Biochemist: The target is the AsnC/Lrp ligand binding domain-containing transcription regulator from a Candidatus Bathyarchaeota archaeon.

Target sequence: MIAAYILVRISATKPGEVVEKLRRIEGVKQAHVTFGPTDCIAFIEGLDLDALGVSILAIRSVEGVERTDTRLAFA

Starting nanobody, numbered sequentially: QVQLAETGGGLVQPGGARTLSCAASESSFSILAMGWYRQAPGKPRELVAEITSGGTTNYGDSLKGRFTISRDNAANTVNLQMNNLAPEDTALYYCNALILRRGRVGDYWGQGTQVTVSS

Modelled complex:
Amino acid sequence: MIAAYILVRISATKPGEVVEKLRRIEGVKQAHVTFGPTDCIAFIEGLDLDALGVSILAIRSVEGVERTDTRLAFA
Amino acid sequence: QVQLAETGGGLVQPGGARTLSCAASESSFSILAMGWYRQAPGKPRELVAEITSGGTTNYGDSLKGRFTISRDNAANTVNLQMNNLAPEDTALYYCNALILRRGRVGDYWGQGTQVTVSS
């Protein structure tokens, strides 16, 4: 298993609705609206980089997601 | 157009069992998650159960142990096995799917199927 934090910029007026959809994507273990310069932080896991990539593409495809930044997690 | 077809609703006696099924009309899109919500009159809609494309399940807090979600080998059909039904399970049950289509992810809803538990 490998993991990443995804910093998400949300352009929707109801970021909670976007985040609820993110939580339903395979690999997304947590997702929360956050205060500060980043609108949401998601924690994702996958078997390999290809699995993480599939999850990230799905996240980026959710209506209201403007931008993502990936922070790969190391032990 | 995505269409979700629910079947299996109806009248059932307390302590009884029932299986709901939901089928998506076609597979020209990716189903990321599929499951069931319910709404009783005067109450908010609540999650009953869902299953992701990878097989991860999630159940509503008050429903664990009595209800089981599974998906068909076709991957476009999900089943909800409901056991030991009680009057408080009476509700309109909606199929929901989170679908990636044309580069966008969104929710799709069925019309709902009524389950009525009465003594």

Structural biologist: Every structure and outcome here is computed, and none is measured.

Biochemist: What does G54I do? The binder's Gly54, in CDR2, only grazes the target's Glu26.

Structural biologist: It ranks worse than the starting design, which remains the parent. No reliable pose emerges. This spot may need glycine's small size or backbone freedom.

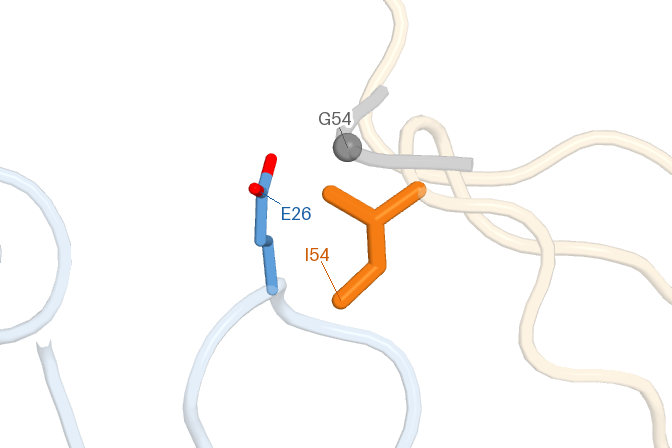
G54I beside target Glu26, with the old side chain gray, the new one orange and target residues blue. Here and below, any dashes link polar atoms that lie close in one sampled model; some don't hold up in repeat predictions, and the text doesn't count them.

Biochemist: And F29I? Phe29, in CDR1, has no stable contact with the target.

Structural biologist: This variant ranks better and becomes the parent. Ile29 makes no lasting contact either, but the binder's Arg104 gains a salt bridge to the target's Glu63. The effect may be indirect, through how the loops settle.

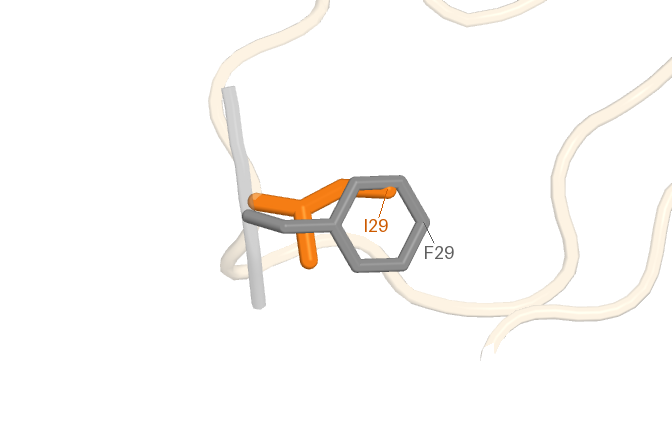
F29I, with no target residue close enough to draw.

Biochemist: In CDR3, Leu98 rests against the target's helical Lys21 and Arg24. What about L98A?

Structural biologist: The modelled interaction gets much weaker, with no dependable pose. Lysine and arginine have long hydrocarbon stems, and alanine is probably too short to cover them.

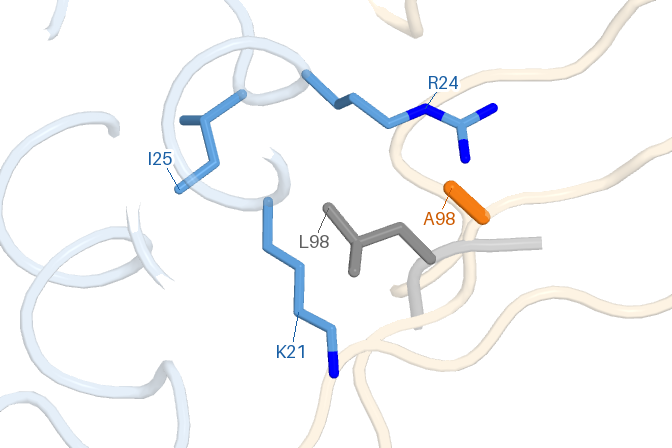
L98A with target Lys21, Arg24 and Ile25.

Biochemist: D107P replaces a CDR3 aspartate that forms a salt bridge with the target's Lys21.

Structural biologist: That is predicted to be deleterious, and the pose becomes uncertain. Proline removes the charge and constrains the backbone; either could matter.

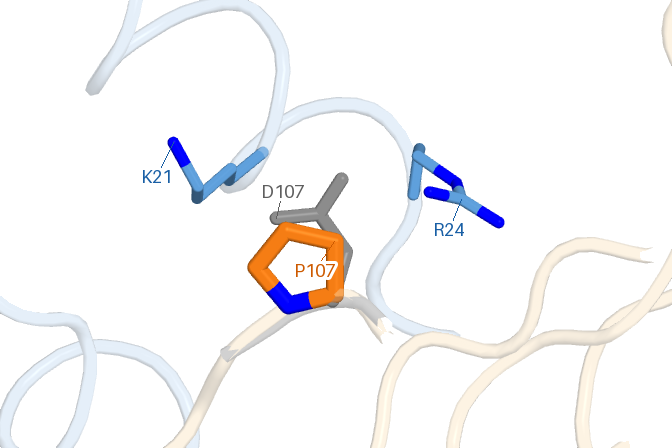
D107P with target Lys21 and Arg24.

Biochemist: Its neighbor Gly106 has no consistent target contact. How does G106R fare?

Structural biologist: It is expected to enhance affinity and is carried forward. Arg106 takes over the salt bridge to the target's Glu63, while the binder's Arg104 now packs against that glutamate and Asp107 adds packing on the target's Lys21. Position 106 seems a better place to present the positive charge.

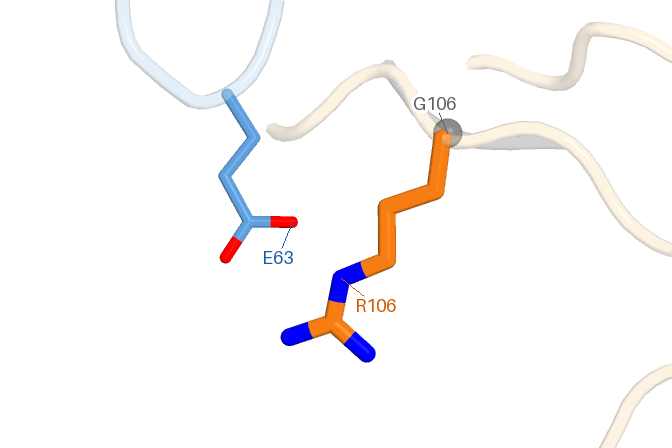
G106R with target Glu63.

Biochemist: What if L98Y puts a ring where leucine meets the target's Lys21 and Arg24?

Structural biologist: It ranks far worse, without a credible pose. Since alanine also fares badly, I infer a snug site that suits leucine's size and shape.

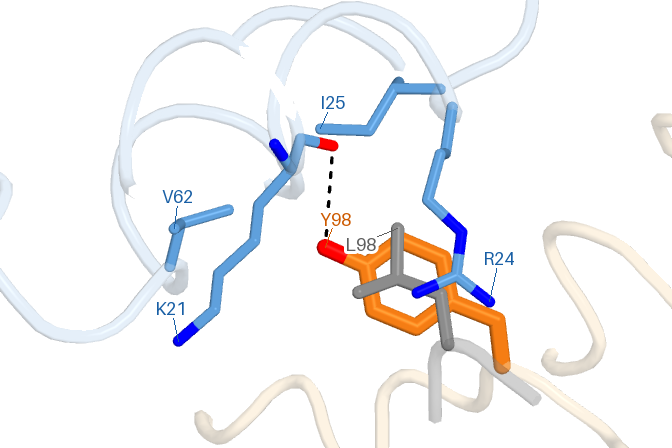
L98Y with target Lys21, Arg24, Ile25 and Val62.

Biochemist: Arg104, in CDR3, lies against the target's Glu63. What happens with R104P?

Structural biologist: That is computed to be strongly unfavorable, and no pose is convincing. Proline may distort the backbone next to the binder's Val105, which hydrogen-bonds to the target's main chain.

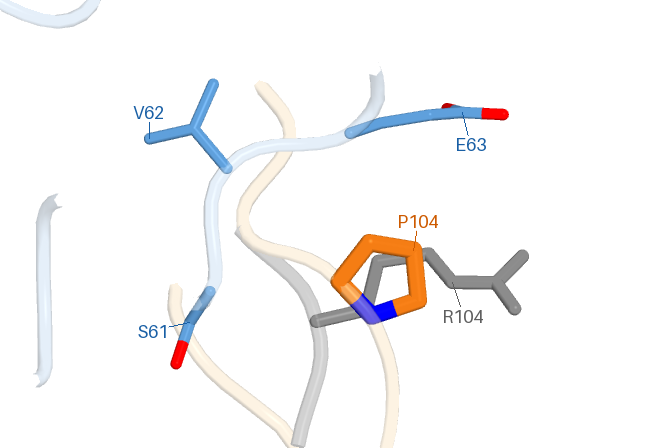
R104P with target Ser61, Val62 and Glu63.

Biochemist: In this parent, Gly54 makes a backbone hydrogen bond to the target's Glu26. How about G54H?

Structural biologist: The variant ranks worse. His54 packs against Glu26, but the hydrogen bond is gone. As with isoleucine, a side chain seems to disturb an arrangement that glycine allows.

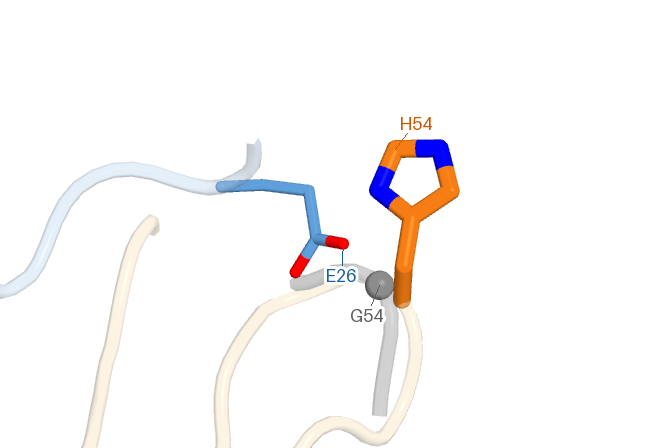
G54H with target Glu26.

Biochemist: R104I puts a branched hydrocarbon in place of the arginine lying on the target's Glu63.

Structural biologist: The modelled interaction gets stronger, making this the new parent. Ile104 still packs on Glu63. With the binder's Arg106 supplying the salt bridge, charge at 104 looks dispensable. Isoleucine also favors an extended backbone, which could explain the contrast with proline.

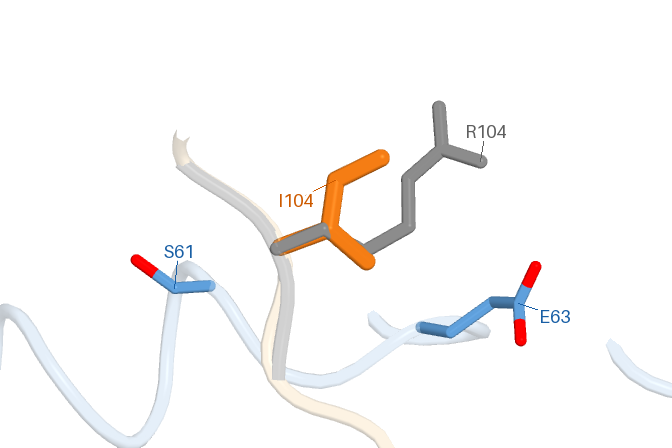
R104I with target Ser61 and Glu63.

Biochemist: Thr56, in CDR2, hydrogen-bonds to the target's Glu26. What does T56Y give?

Structural biologist: It is expected to reduce affinity. Tyr56 loses the bond and only brushes Glu26, probably because its hydroxyl sits too far from the backbone.

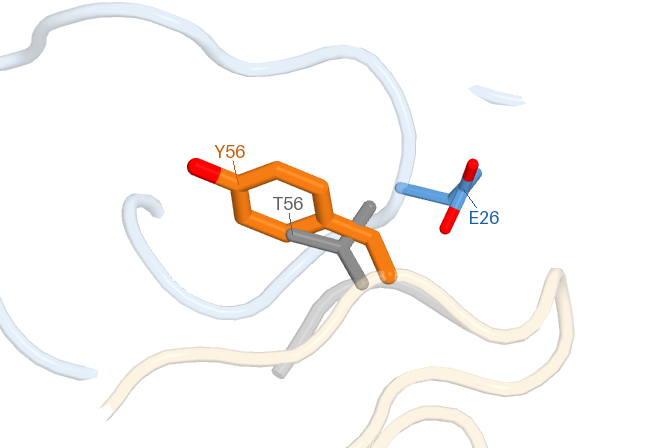
T56Y with target Glu26.

Biochemist: And D107F, where the aspartate both packs and pairs with the target's Lys21?

Structural biologist: It ranks far worse and yields no trustworthy pose. Phenylalanine and proline both remove the carboxylate, which suggests that the charge pairing matters.

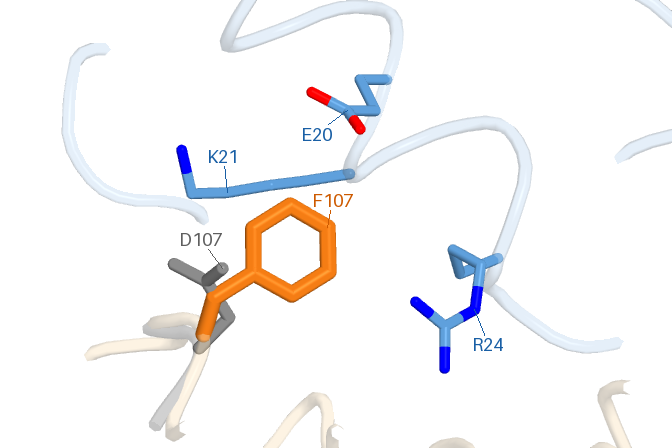
D107F with target Glu20, Lys21 and Arg24.

Biochemist: S30T adds a methyl group to a CDR1 serine with no persistent target contact.

Structural biologist: That is predicted to be neutral, so the parent stays. Thr30 has no regular contact either, which fits the lack of change.

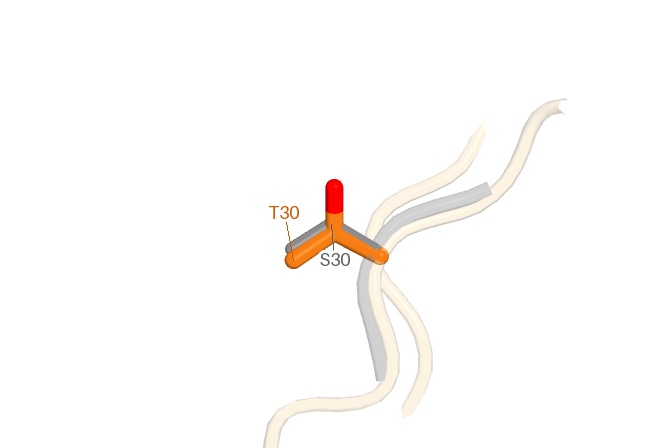
S30T, with no target residue near enough to show.

Biochemist: Met34, also in CDR1, makes only glancing contact with the target's Arg24. What about M34L?

Structural biologist: It ranks about the same and is not kept. Leu34 is just as marginal. The binder's Asn96 gains a backbone hydrogen bond with Arg24, with no evident benefit.

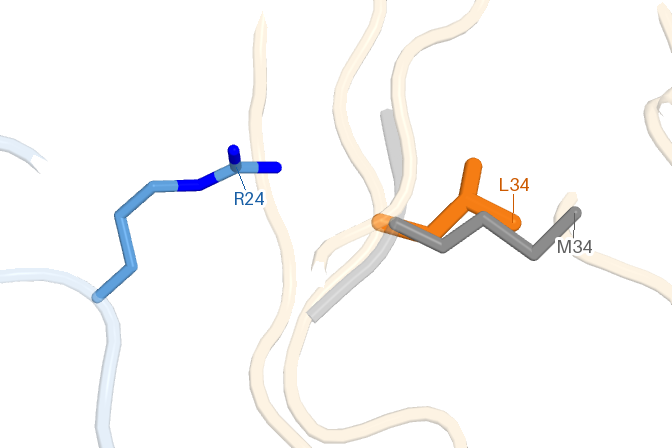
M34L with target Arg24.

Biochemist: Thr52, in CDR2, is another hydrogen-bond partner of the target's Glu26. How does T52Y do?

Structural biologist: It is computed to be unfavorable. Tyr52 packs on the target's Arg24 instead, and both position 52 and the binder's Thr56 lose their bonds to Glu26. The new packing apparently cannot make up for them.

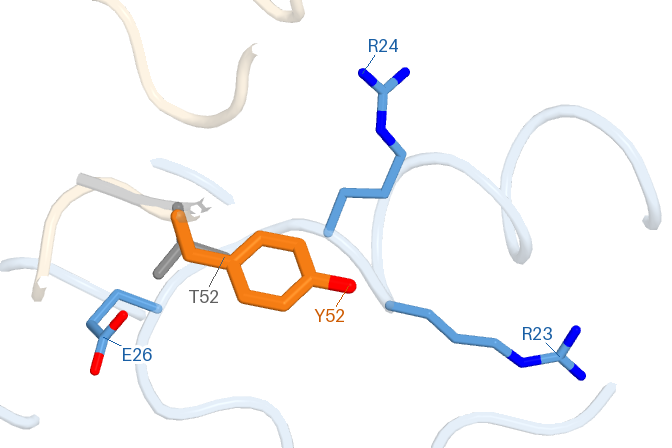
T52Y with target Arg23, Arg24 and Glu26.

Biochemist: What does L98A do in the present parent, where Leu98 still covers the target's Lys21 and Arg24?

Structural biologist: Again it ranks far worse, with no reliable pose. The edits at 104 and 106 do not seem to make this leucine any less necessary.

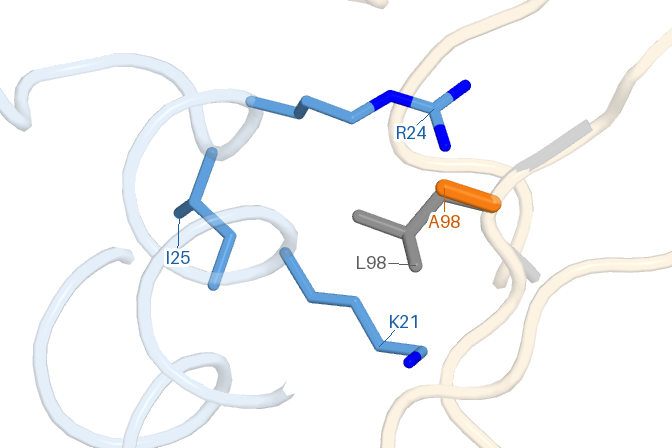
L98A superimposed on the parent's pose, with target Lys21, Arg24 and Ile25.

Biochemist: Glu50, in CDR2, packs against the target's Arg24 and forms a salt bridge with it. And E50L?

Structural biologist: The modelled interaction gets much weaker. The nanobody adopts a different pose, with Leu50 on the target's Leu57. The salt bridge likely helps fix the original orientation.

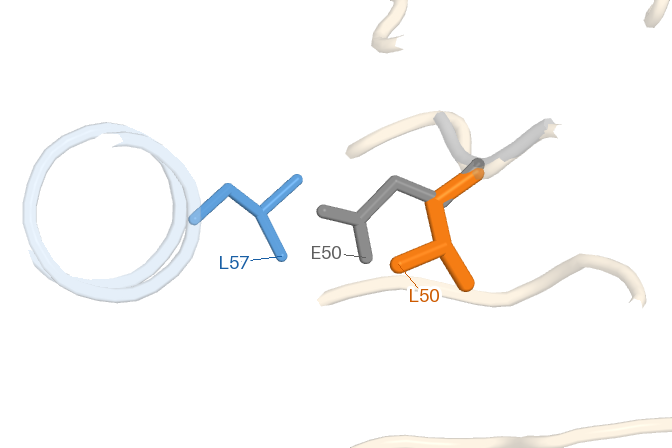
E50L with target Leu57, the parent superimposed on the variant's pose.

Biochemist: A33L enlarges a CDR1 alanine that sits against the target's Arg24.

Structural biologist: It is predicted to be strongly deleterious, and no pose can be trusted. Several binder residues already surround Arg24, so leucine probably has no room.

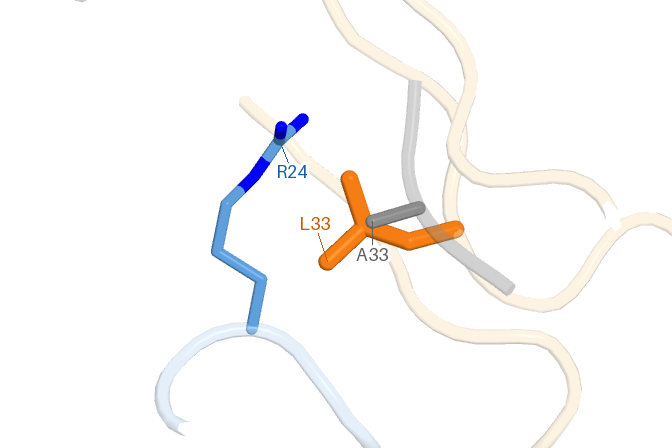
A33L with target Arg24.

Biochemist: Val105, in CDR3, packs on the target's Ser61 and Val62 and makes backbone-to-backbone hydrogen bonds with Ser61 and Glu63. What about V105L?

Structural biologist: It ranks far worse. Leu105 keeps those contacts and also reaches the target's Ile25, while the binder's Ala33 loses its packing on Arg24. The longer side chain may nudge the partners apart, but the contacts hardly explain so large a drop.

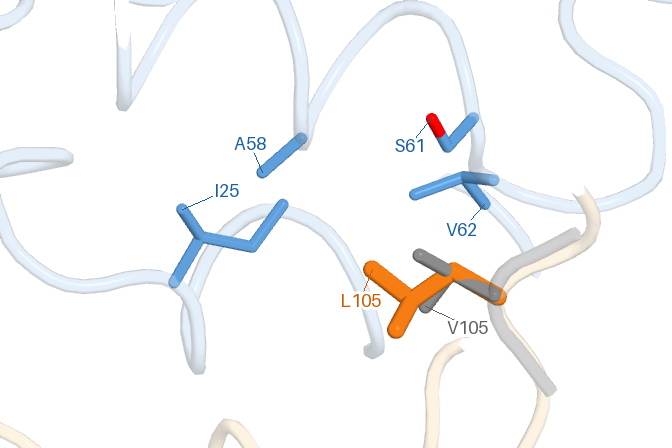
V105L with target Ile25, Ala58, Ser61 and Val62.

Biochemist: E50Y swaps the glutamate paired with the target's Arg24 for an aromatic residue.

Structural biologist: That is expected to reduce affinity. The pose changes, and Tyr50 lies on the target's Leu57. Both uncharged replacements shift the binder, supporting the idea that the glutamate anchors it.

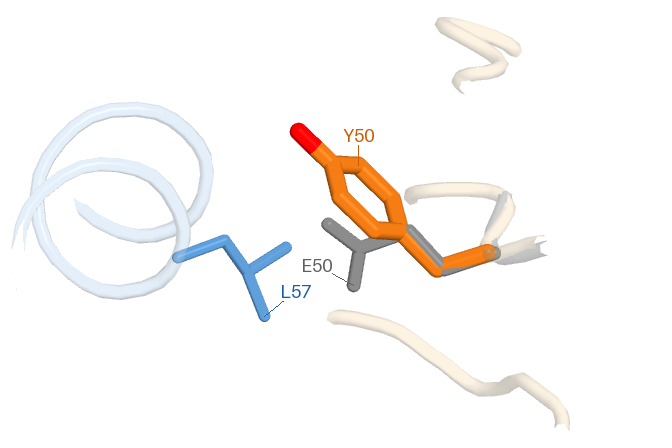
E50Y with target Leu57, the parent overlaid on the variant's pose.

Biochemist: Which design is best overall?

Structural biologist: The one carrying F29I, G106R and R104I. It ranks far better than the start, though its predicted interface is only moderately confident.

Final sequence: QVQLAETGGGLVQPGGARTLSCAASESSISILAMGWYRQAPGKPRELVAEITSGGTTNYGDSLKGRFTISRDNAANTVNLQMNNLAPEDTALYYCNALILRRGIVRDYWGQGTQVTVSS

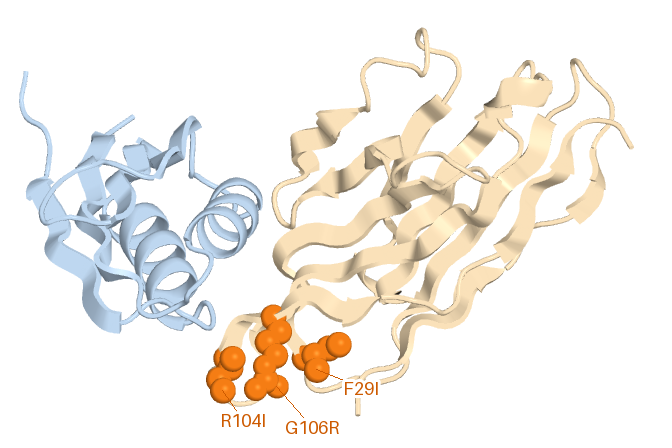
The final complex, with the target pale blue, the binder pale orange and the side chains changed from the start as orange spheres.

Biochemist: So what does this target want from a binder?

Structural biologist: The predictions favor a close fit around the target's Lys21 and Arg24. On the binder, that means acids at 50 and 107 for salt bridges, leucine at 98 across the stems, a small alanine at 33, and Asn96 hydrogen-bonding to Arg24. The target's Glu26 is best served by short hydroxyl side chains at binder positions 52 and 56, with glycine at 54.

Along the target's Ser61 to Glu63, the models prefer the binder's Val105 pairing backbones, flanked by Ile104 for packing and Arg106 for charge. Isoleucine at 29 is also favored, without any steady contact of its own. They argue against removing either acid, replacing Leu98 with alanine or tyrosine, placing proline at 104 or 107, and adding bulk at 33, 52, 54, 56 or 105.